# Nanobody variants at a strand-and-loop site on RaiA

A phenylalanine flanked by two histidines marks the site considered here on the ribosome-associated translation inhibitor RaiA. The effects on binding are predictions from scored computer models, and neither structures nor outcomes are measured.

RaiA sequence: MNISVKSVHFHADQKLVNYIEKKISRLNRYFDRTNIEAEVHLKLQDNGGRVQDKITEVKLHVPGGWMMDKKTSKTFESAINASVDTLRRQLLRHKEKTNGHGRIIEE

Starting nanobody (VHH): EVQLVESGGGLVQPGGSLTLSCAASGFTISDYEMAWYRQAPGKKRELVAFITDLDGSAYMDSVKGRFTISRDNAKNSVYLQMNSLRAEDTAVYYCAASSVRTDDISWGQGTLVTVSS

That phenylalanine is RaiA F10, on a strand near the target's loops and helices. Numbering is sequential along each chain and follows no antibody scheme. Each step changes the current lead, the best nanobody so far, and is compared with it.

## Step 1: A58→V

A58→V, in CDR2, is predicted to bind more weakly than the start. Neither design has a reliable pose, so contacts cannot explain the difference.

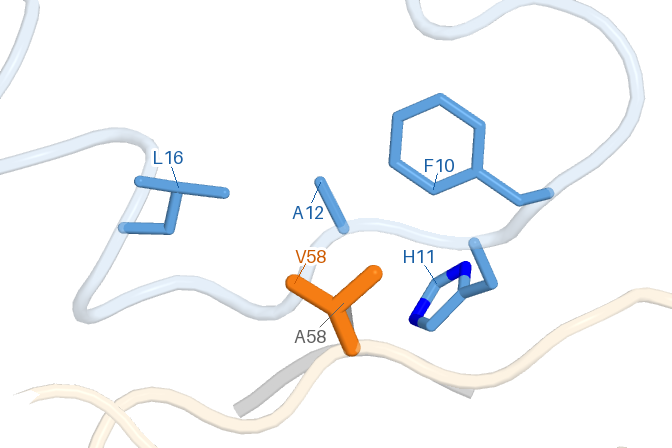
A58→V near RaiA F10, H11, A12 and L16, with the old side chain gray, the new one orange and target residues blue. Throughout, dashed lines are the polar contacts of just the one model drawn; the description keeps to bonds found in a majority of the models.

## Step 2: A58→T

With A58→T, predicted affinity also falls. Threonine shares valine's branched shape, but the pose is too uncertain to tie this to a contact. The start remains the current lead.

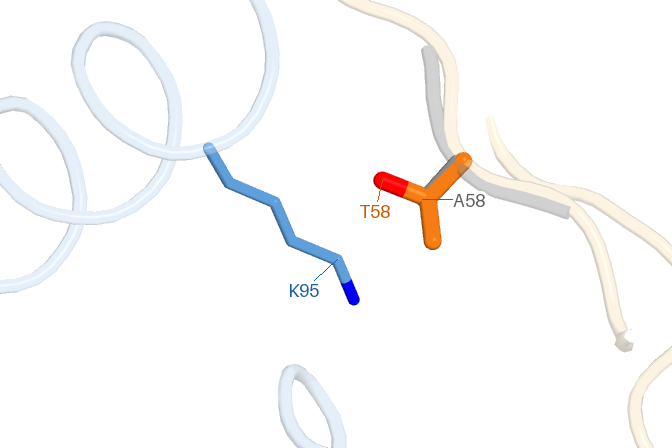
A58→T near RaiA K95, with the old binder overlaid on the new pose.

## Step 3: S57→A

S57→A, in CDR2, is predicted to bind far more tightly and becomes the current lead. A defined pose emerges, in which the A57 backbone hydrogen-bonds to the backbone and side chain of RaiA D13. Since these bonds use the binder's main chain, removing the hydroxyl probably helps indirectly, perhaps by favoring a suitable local conformation.

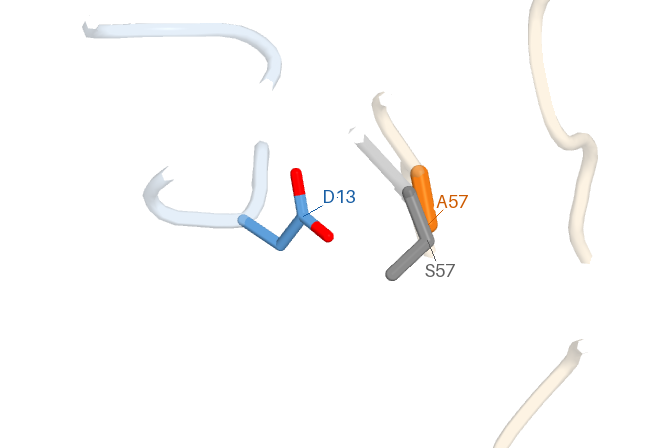
S57→A beside RaiA D13.

## Step 4: L54→F + G56→I

Predicted affinity falls sharply with L54→F + G56→I. In the current lead, L54 rests against RaiA's helical Y19, and G56 grazes target residues D13, K15 and L16. The variant has no dependable pose. Added bulk may crowd CDR2, though neither change is tested alone.

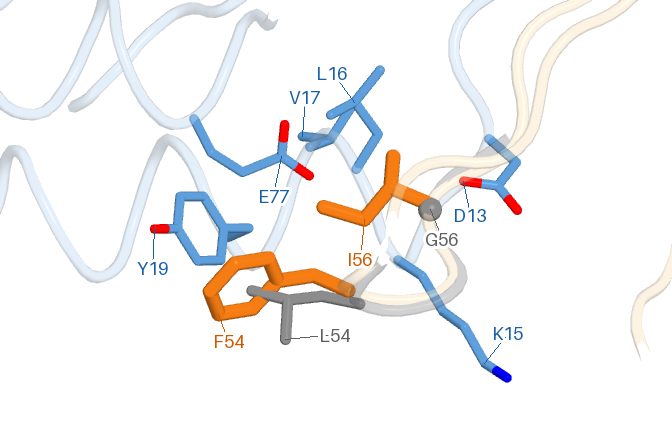
L54→F + G56→I overlaid on the earlier pose, near RaiA D13, K15, L16 and Y19.

## Step 5: Y59→S

Y59→S is predicted to be very damaging. Y59, in CDR2, shares a backbone hydrogen bond with RaiA H11, and with serine the pose becomes uncertain. Serine has the same backbone groups, so the large ring may help hold this segment in place.

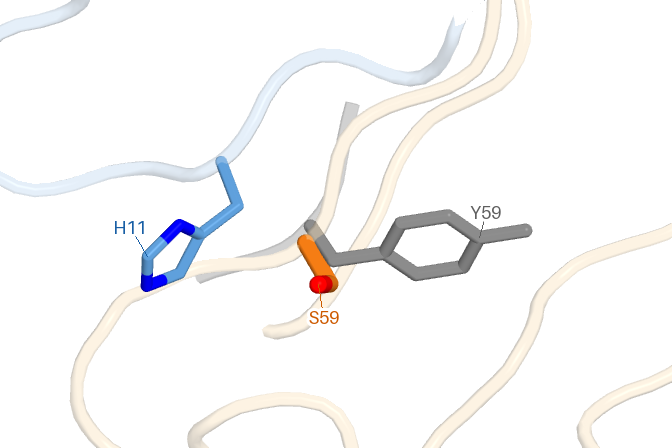
Y59→S beside RaiA H11.

## Step 6: D55→N

The D55→N variant is predicted to bind much more weakly. D55, in CDR2, only brushes RaiA D13 and K15, yet its neutral amide counterpart leaves no reliable pose. Such light contacts do not explain so large a loss.

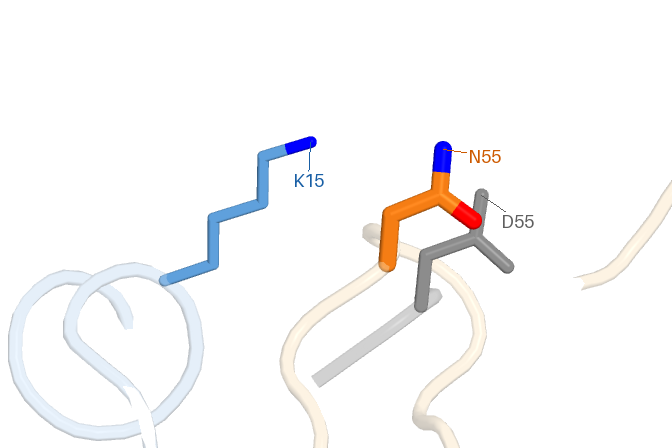
D55→N beside RaiA K15.

## Step 7: A58→V

Applied to the current lead, A58→V lowers predicted affinity steeply. A58 sits against RaiA F10, between binder residues that hydrogen-bond to the target backbone. The valine variant cannot be placed confidently, suggesting that a branched side chain fits poorly here.

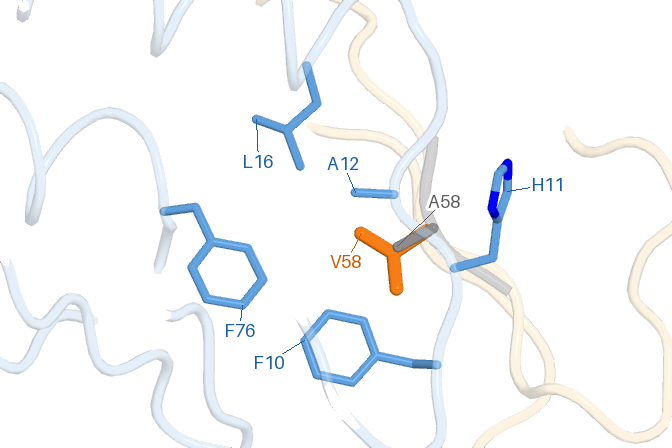
A58→V among RaiA F10, H11, A12, L16 and F76.

## Step 8: G56→Y + S98→N

G56→Y + S98→N is predicted to be damaging. The nanobody adopts another pose, with Y56 against RaiA Y30, L92, K95 and G102. In CDR3, S98 lightly touches RaiA V51 and K74, whereas N98 finds no steady partner. This step alone cannot separate the two changes.

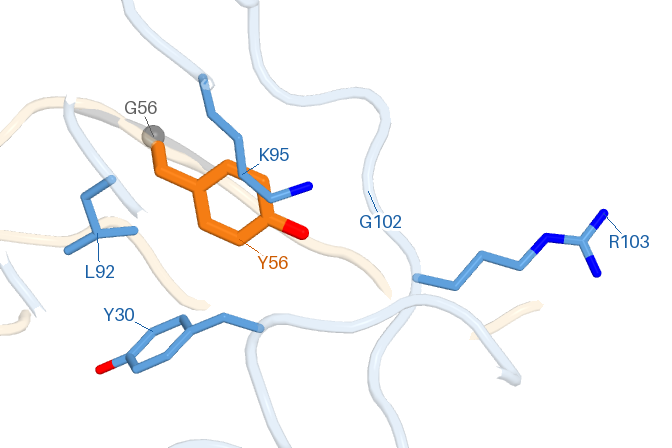
G56→Y near RaiA Y30, L92, K95 and G102, with the old binder overlaid on the new pose.

## Step 9: Y59→F

Predicted affinity falls with Y59→F. The backbone hydrogen bond to RaiA H11 survives, and the loss is milder than with serine. The ring thus appears to supply part of tyrosine's value, while the contacts leave the hydroxyl's contribution unexplained.

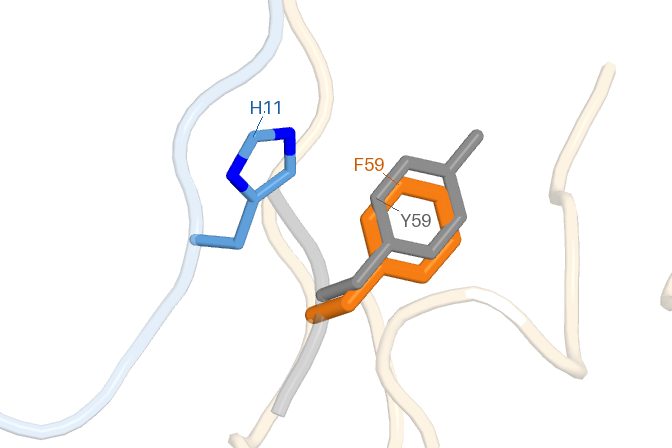
Y59→F beside RaiA H11.

## Step 10: F50→Y

F50→Y is predicted to weaken binding greatly. F50, in CDR2, lies against RaiA K54 and F76, and tyrosine gives no settled pose. The added hydroxyl may lack room or a hydrogen-bonding partner there.

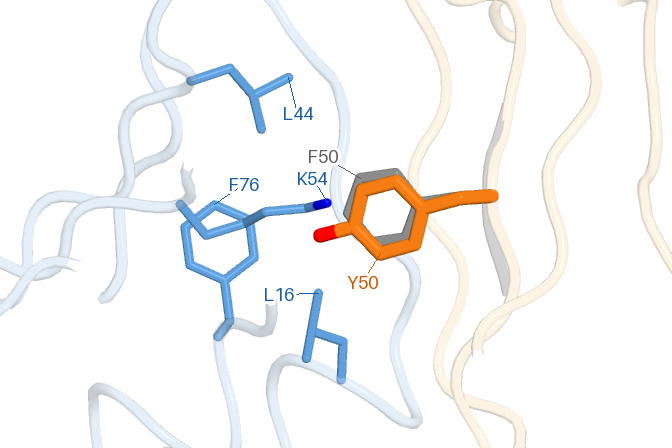
F50→Y among RaiA L16, L44, K54 and F76.

## Step 11: G56→L + I105→L

With G56→L + I105→L, predicted affinity drops sharply. The current lead has G56 close to RaiA K15 and L16, and I105, in CDR3, against RaiA V51. The variant's placement is unresolved. Crowding at position 56 is plausible, but either change could be responsible.

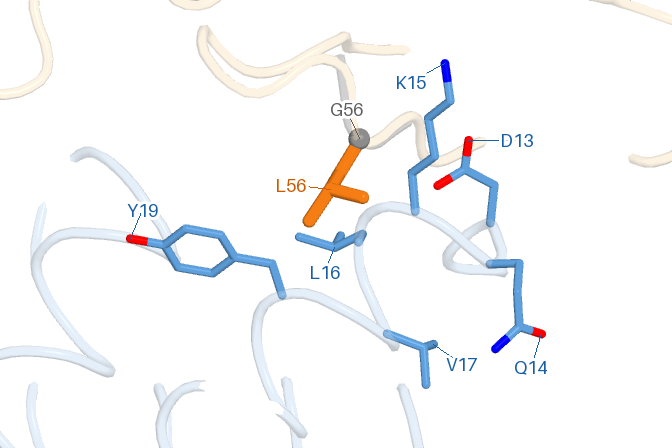
G56→L overlaid on the earlier pose, near RaiA D13, K15, L16 and Y19.

## Step 12: A57→T

A57→T is predicted to be highly damaging. The pose that supports A57's backbone bonds to RaiA D13 is no longer reliable. Both threonine and serine fare much worse than alanine, suggesting a preference for a small, nonpolar side chain.

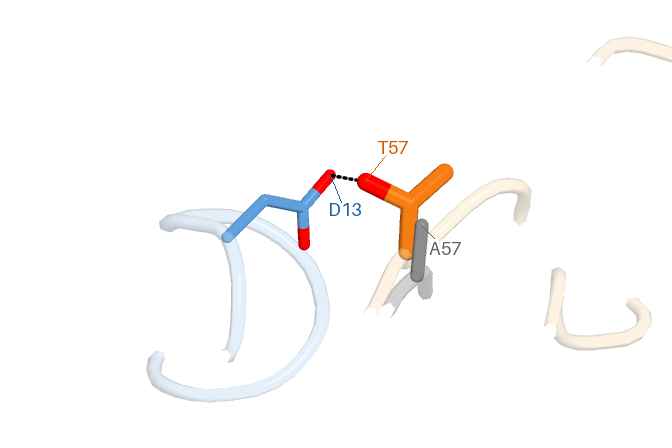
A57→T beside RaiA D13.

## Step 13: T52→H

The T52→H variant is predicted to bind far more weakly. T52, in CDR2, nestles against RaiA's helical E77 and hydrogen-bonds to it, while histidine yields no trustworthy pose. Histidine can also donate a hydrogen bond, but its ring is probably too large for the same geometry.

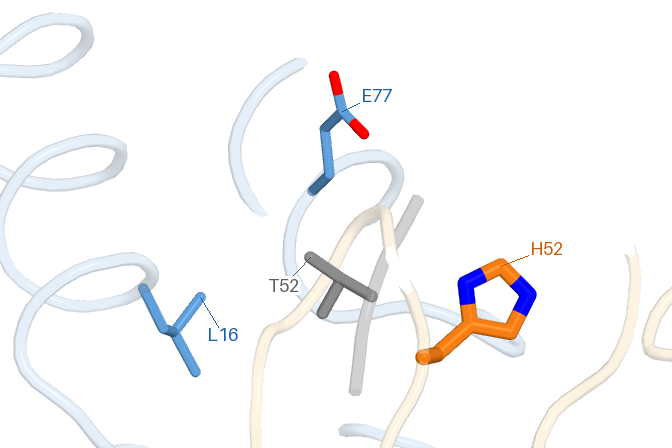
T52→H near RaiA L16 and E77.

## Step 14: G56→R + A57→S

Predicted affinity falls steeply with G56→R + A57→S. The current lead's glycine and alanine both meet RaiA D13, but the variant has no clear pose. Restoring serine reverses step 3 and could account for the loss, so arginine's share is unknown.

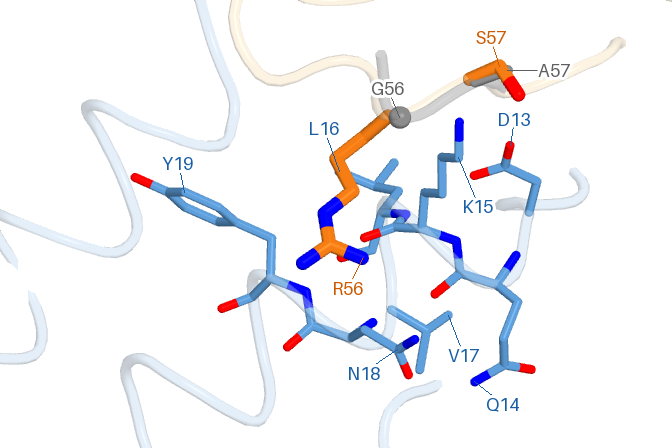
G56→R + A57→S overlaid on the earlier pose, near RaiA D13, K15, L16 and Y19.

## Step 15: G56→Y

G56→Y alone is predicted to bind more weakly. As in step 8, position 56 leaves RaiA D13, K15 and L16 for Y30, L92, K95 and G102. Tyrosine is therefore enough to shift the modelled pose, perhaps because it cannot fit where glycine sits.

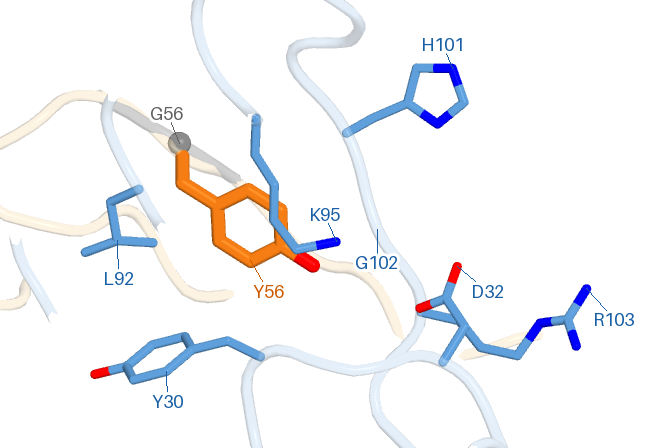
G56→Y near RaiA Y30, L92, K95 and G102, with the old binder overlaid on the new pose.

## Step 16: G56→N + S98→E

G56→N + S98→E lowers predicted affinity. The original residues' light contacts give way to a different pose, with N56 against RaiA L92 and E98 forming salt bridges with RaiA R26 and R29. These new charge pairs apparently do not make up for the earlier interface.

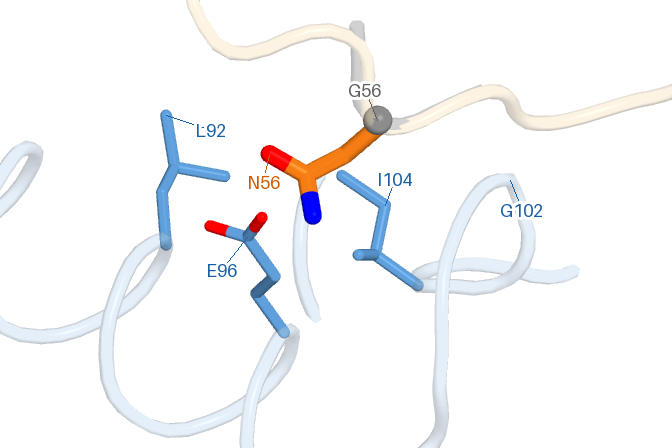
G56→N near RaiA L92, E96, G102 and I104, with the old binder overlaid on the new pose.

## Step 17: S98→G

S98→G is predicted to be advantageous and is carried into the current lead. G98 still grazes RaiA V51 but no longer reaches K74. Elsewhere, binder L54, D61 and V100 gain packing against RaiA E77, H9 and K74, respectively, and binder D53 no longer sits close to the like-charged E77. Glycine's flexibility may let the whole interface settle better.

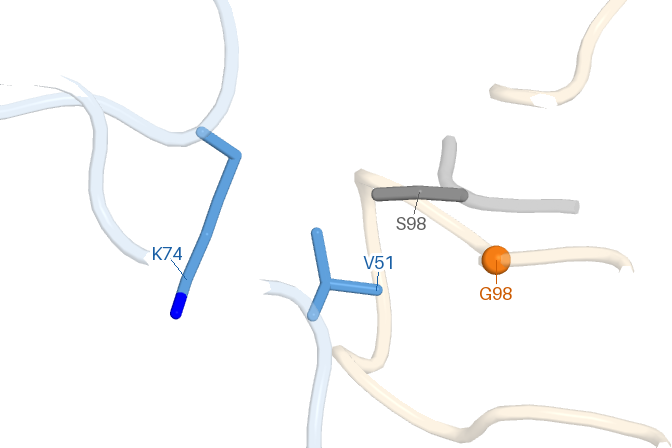
S98→G near RaiA V51 and K74.

## Step 18: D55→G + I105→E

Predicted affinity rises with D55→G + I105→E, and both changes are kept. G55 retains the light contact with RaiA D13 and K15. E105 preserves isoleucine's packing against RaiA R50 and V51, adding a salt bridge to R50 and a hydrogen bond to the V51 backbone.

Framework residues Y37 and R45 gain hydrogen bonds to the backbones of RaiA Q52 and G49, respectively, and binder L47 meets Q52. In exchange, binder V100 loses its packing against K74, and binder D103 loses its R50 packing and V51 backbone bond. Glutamate seems well suited to this target loop, but neither change is isolated.

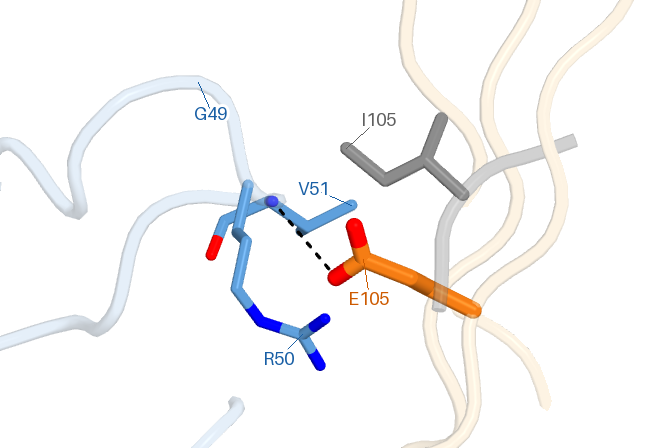
I105→E near RaiA G49, R50 and V51.

## Step 19: A57→S + A58→V

A57→S + A58→V is predicted to bind far more weakly and is not kept. S57 retains alanine's contacts and adds a hydrogen bond to RaiA D13, while V58 reaches RaiA A12 and F76 as well as F10. Binder D103 loses a backbone hydrogen bond to RaiA R50. These contacts do not readily explain the size of the loss, although serine and valine each fare worse than alanine in earlier steps.

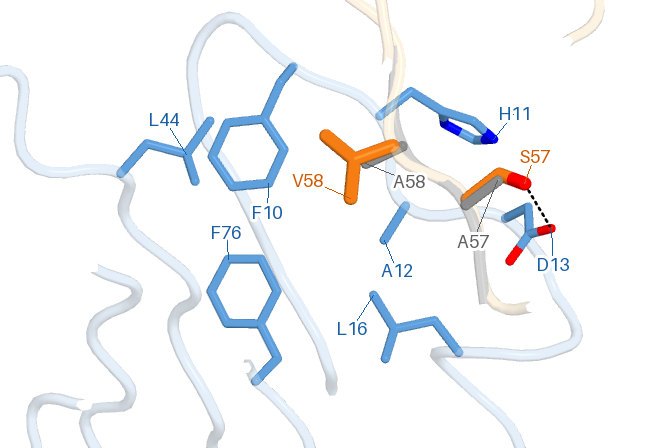
A57→S + A58→V near RaiA F10, A12, D13 and F76.

## The best design

The step 18 design, carrying D55→G + S57→A + S98→G + I105→E, ranks highest. It has a confidently modelled interface and is predicted to bind far more tightly than the start.

Final sequence: EVQLVESGGGLVQPGGSLTLSCAASGFTISDYEMAWYRQAPGKKRELVAFITDLGGAAYMDSVKGRFTISRDNAKNSVYLQMNSLRAEDTAVYYCAAGSVRTDDESWGQGTLVTVSS

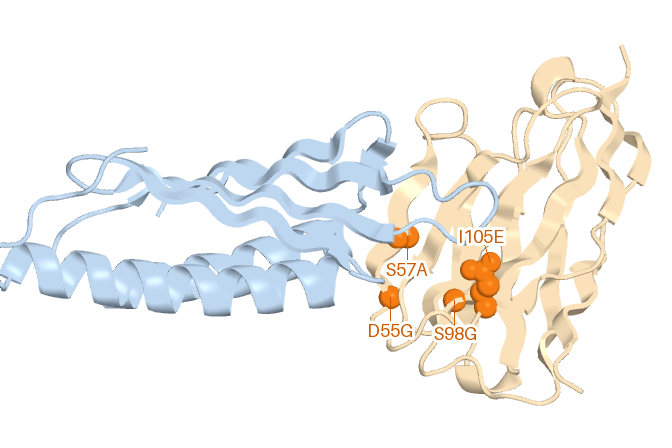
The final complex, with RaiA pale blue, the nanobody pale orange and side chains that differ from the start as orange spheres.

## What RaiA wants from a binder

The predictions favor a CDR2 that lies closely along RaiA F10 to D13, with backbone hydrogen bonds from binder positions 57 and 59. Alanine is preferred at 57 and 58, and tyrosine at 59. Nearby, the models favor phenylalanine at 50 against RaiA L44, K54 and F76, and a compact hydrogen-bonding threonine at 52 facing E77. Glycine is preferred at 56, and leucine at 54 supplies packing against RaiA Y19 and E77.

CDR3 and the framework hold the target loop from G49 to Q52. Glycine is favored at binder position 98, as is glutamate at 105, tested only together with glycine at 55. Binder W107 lies against that loop, while binder E33 and D103 form salt bridges with RaiA K54 and K74, respectively, though no step varies these positions.

The predictions disfavor bulk at 52 and 56, hydroxyl groups at 50 and 57, branching at 58, asparagine at 55 and trimming the tyrosine at 59. Extra contacts alone are a poor guide: here every variant that finds new partners in a different pose is predicted to bind more weakly.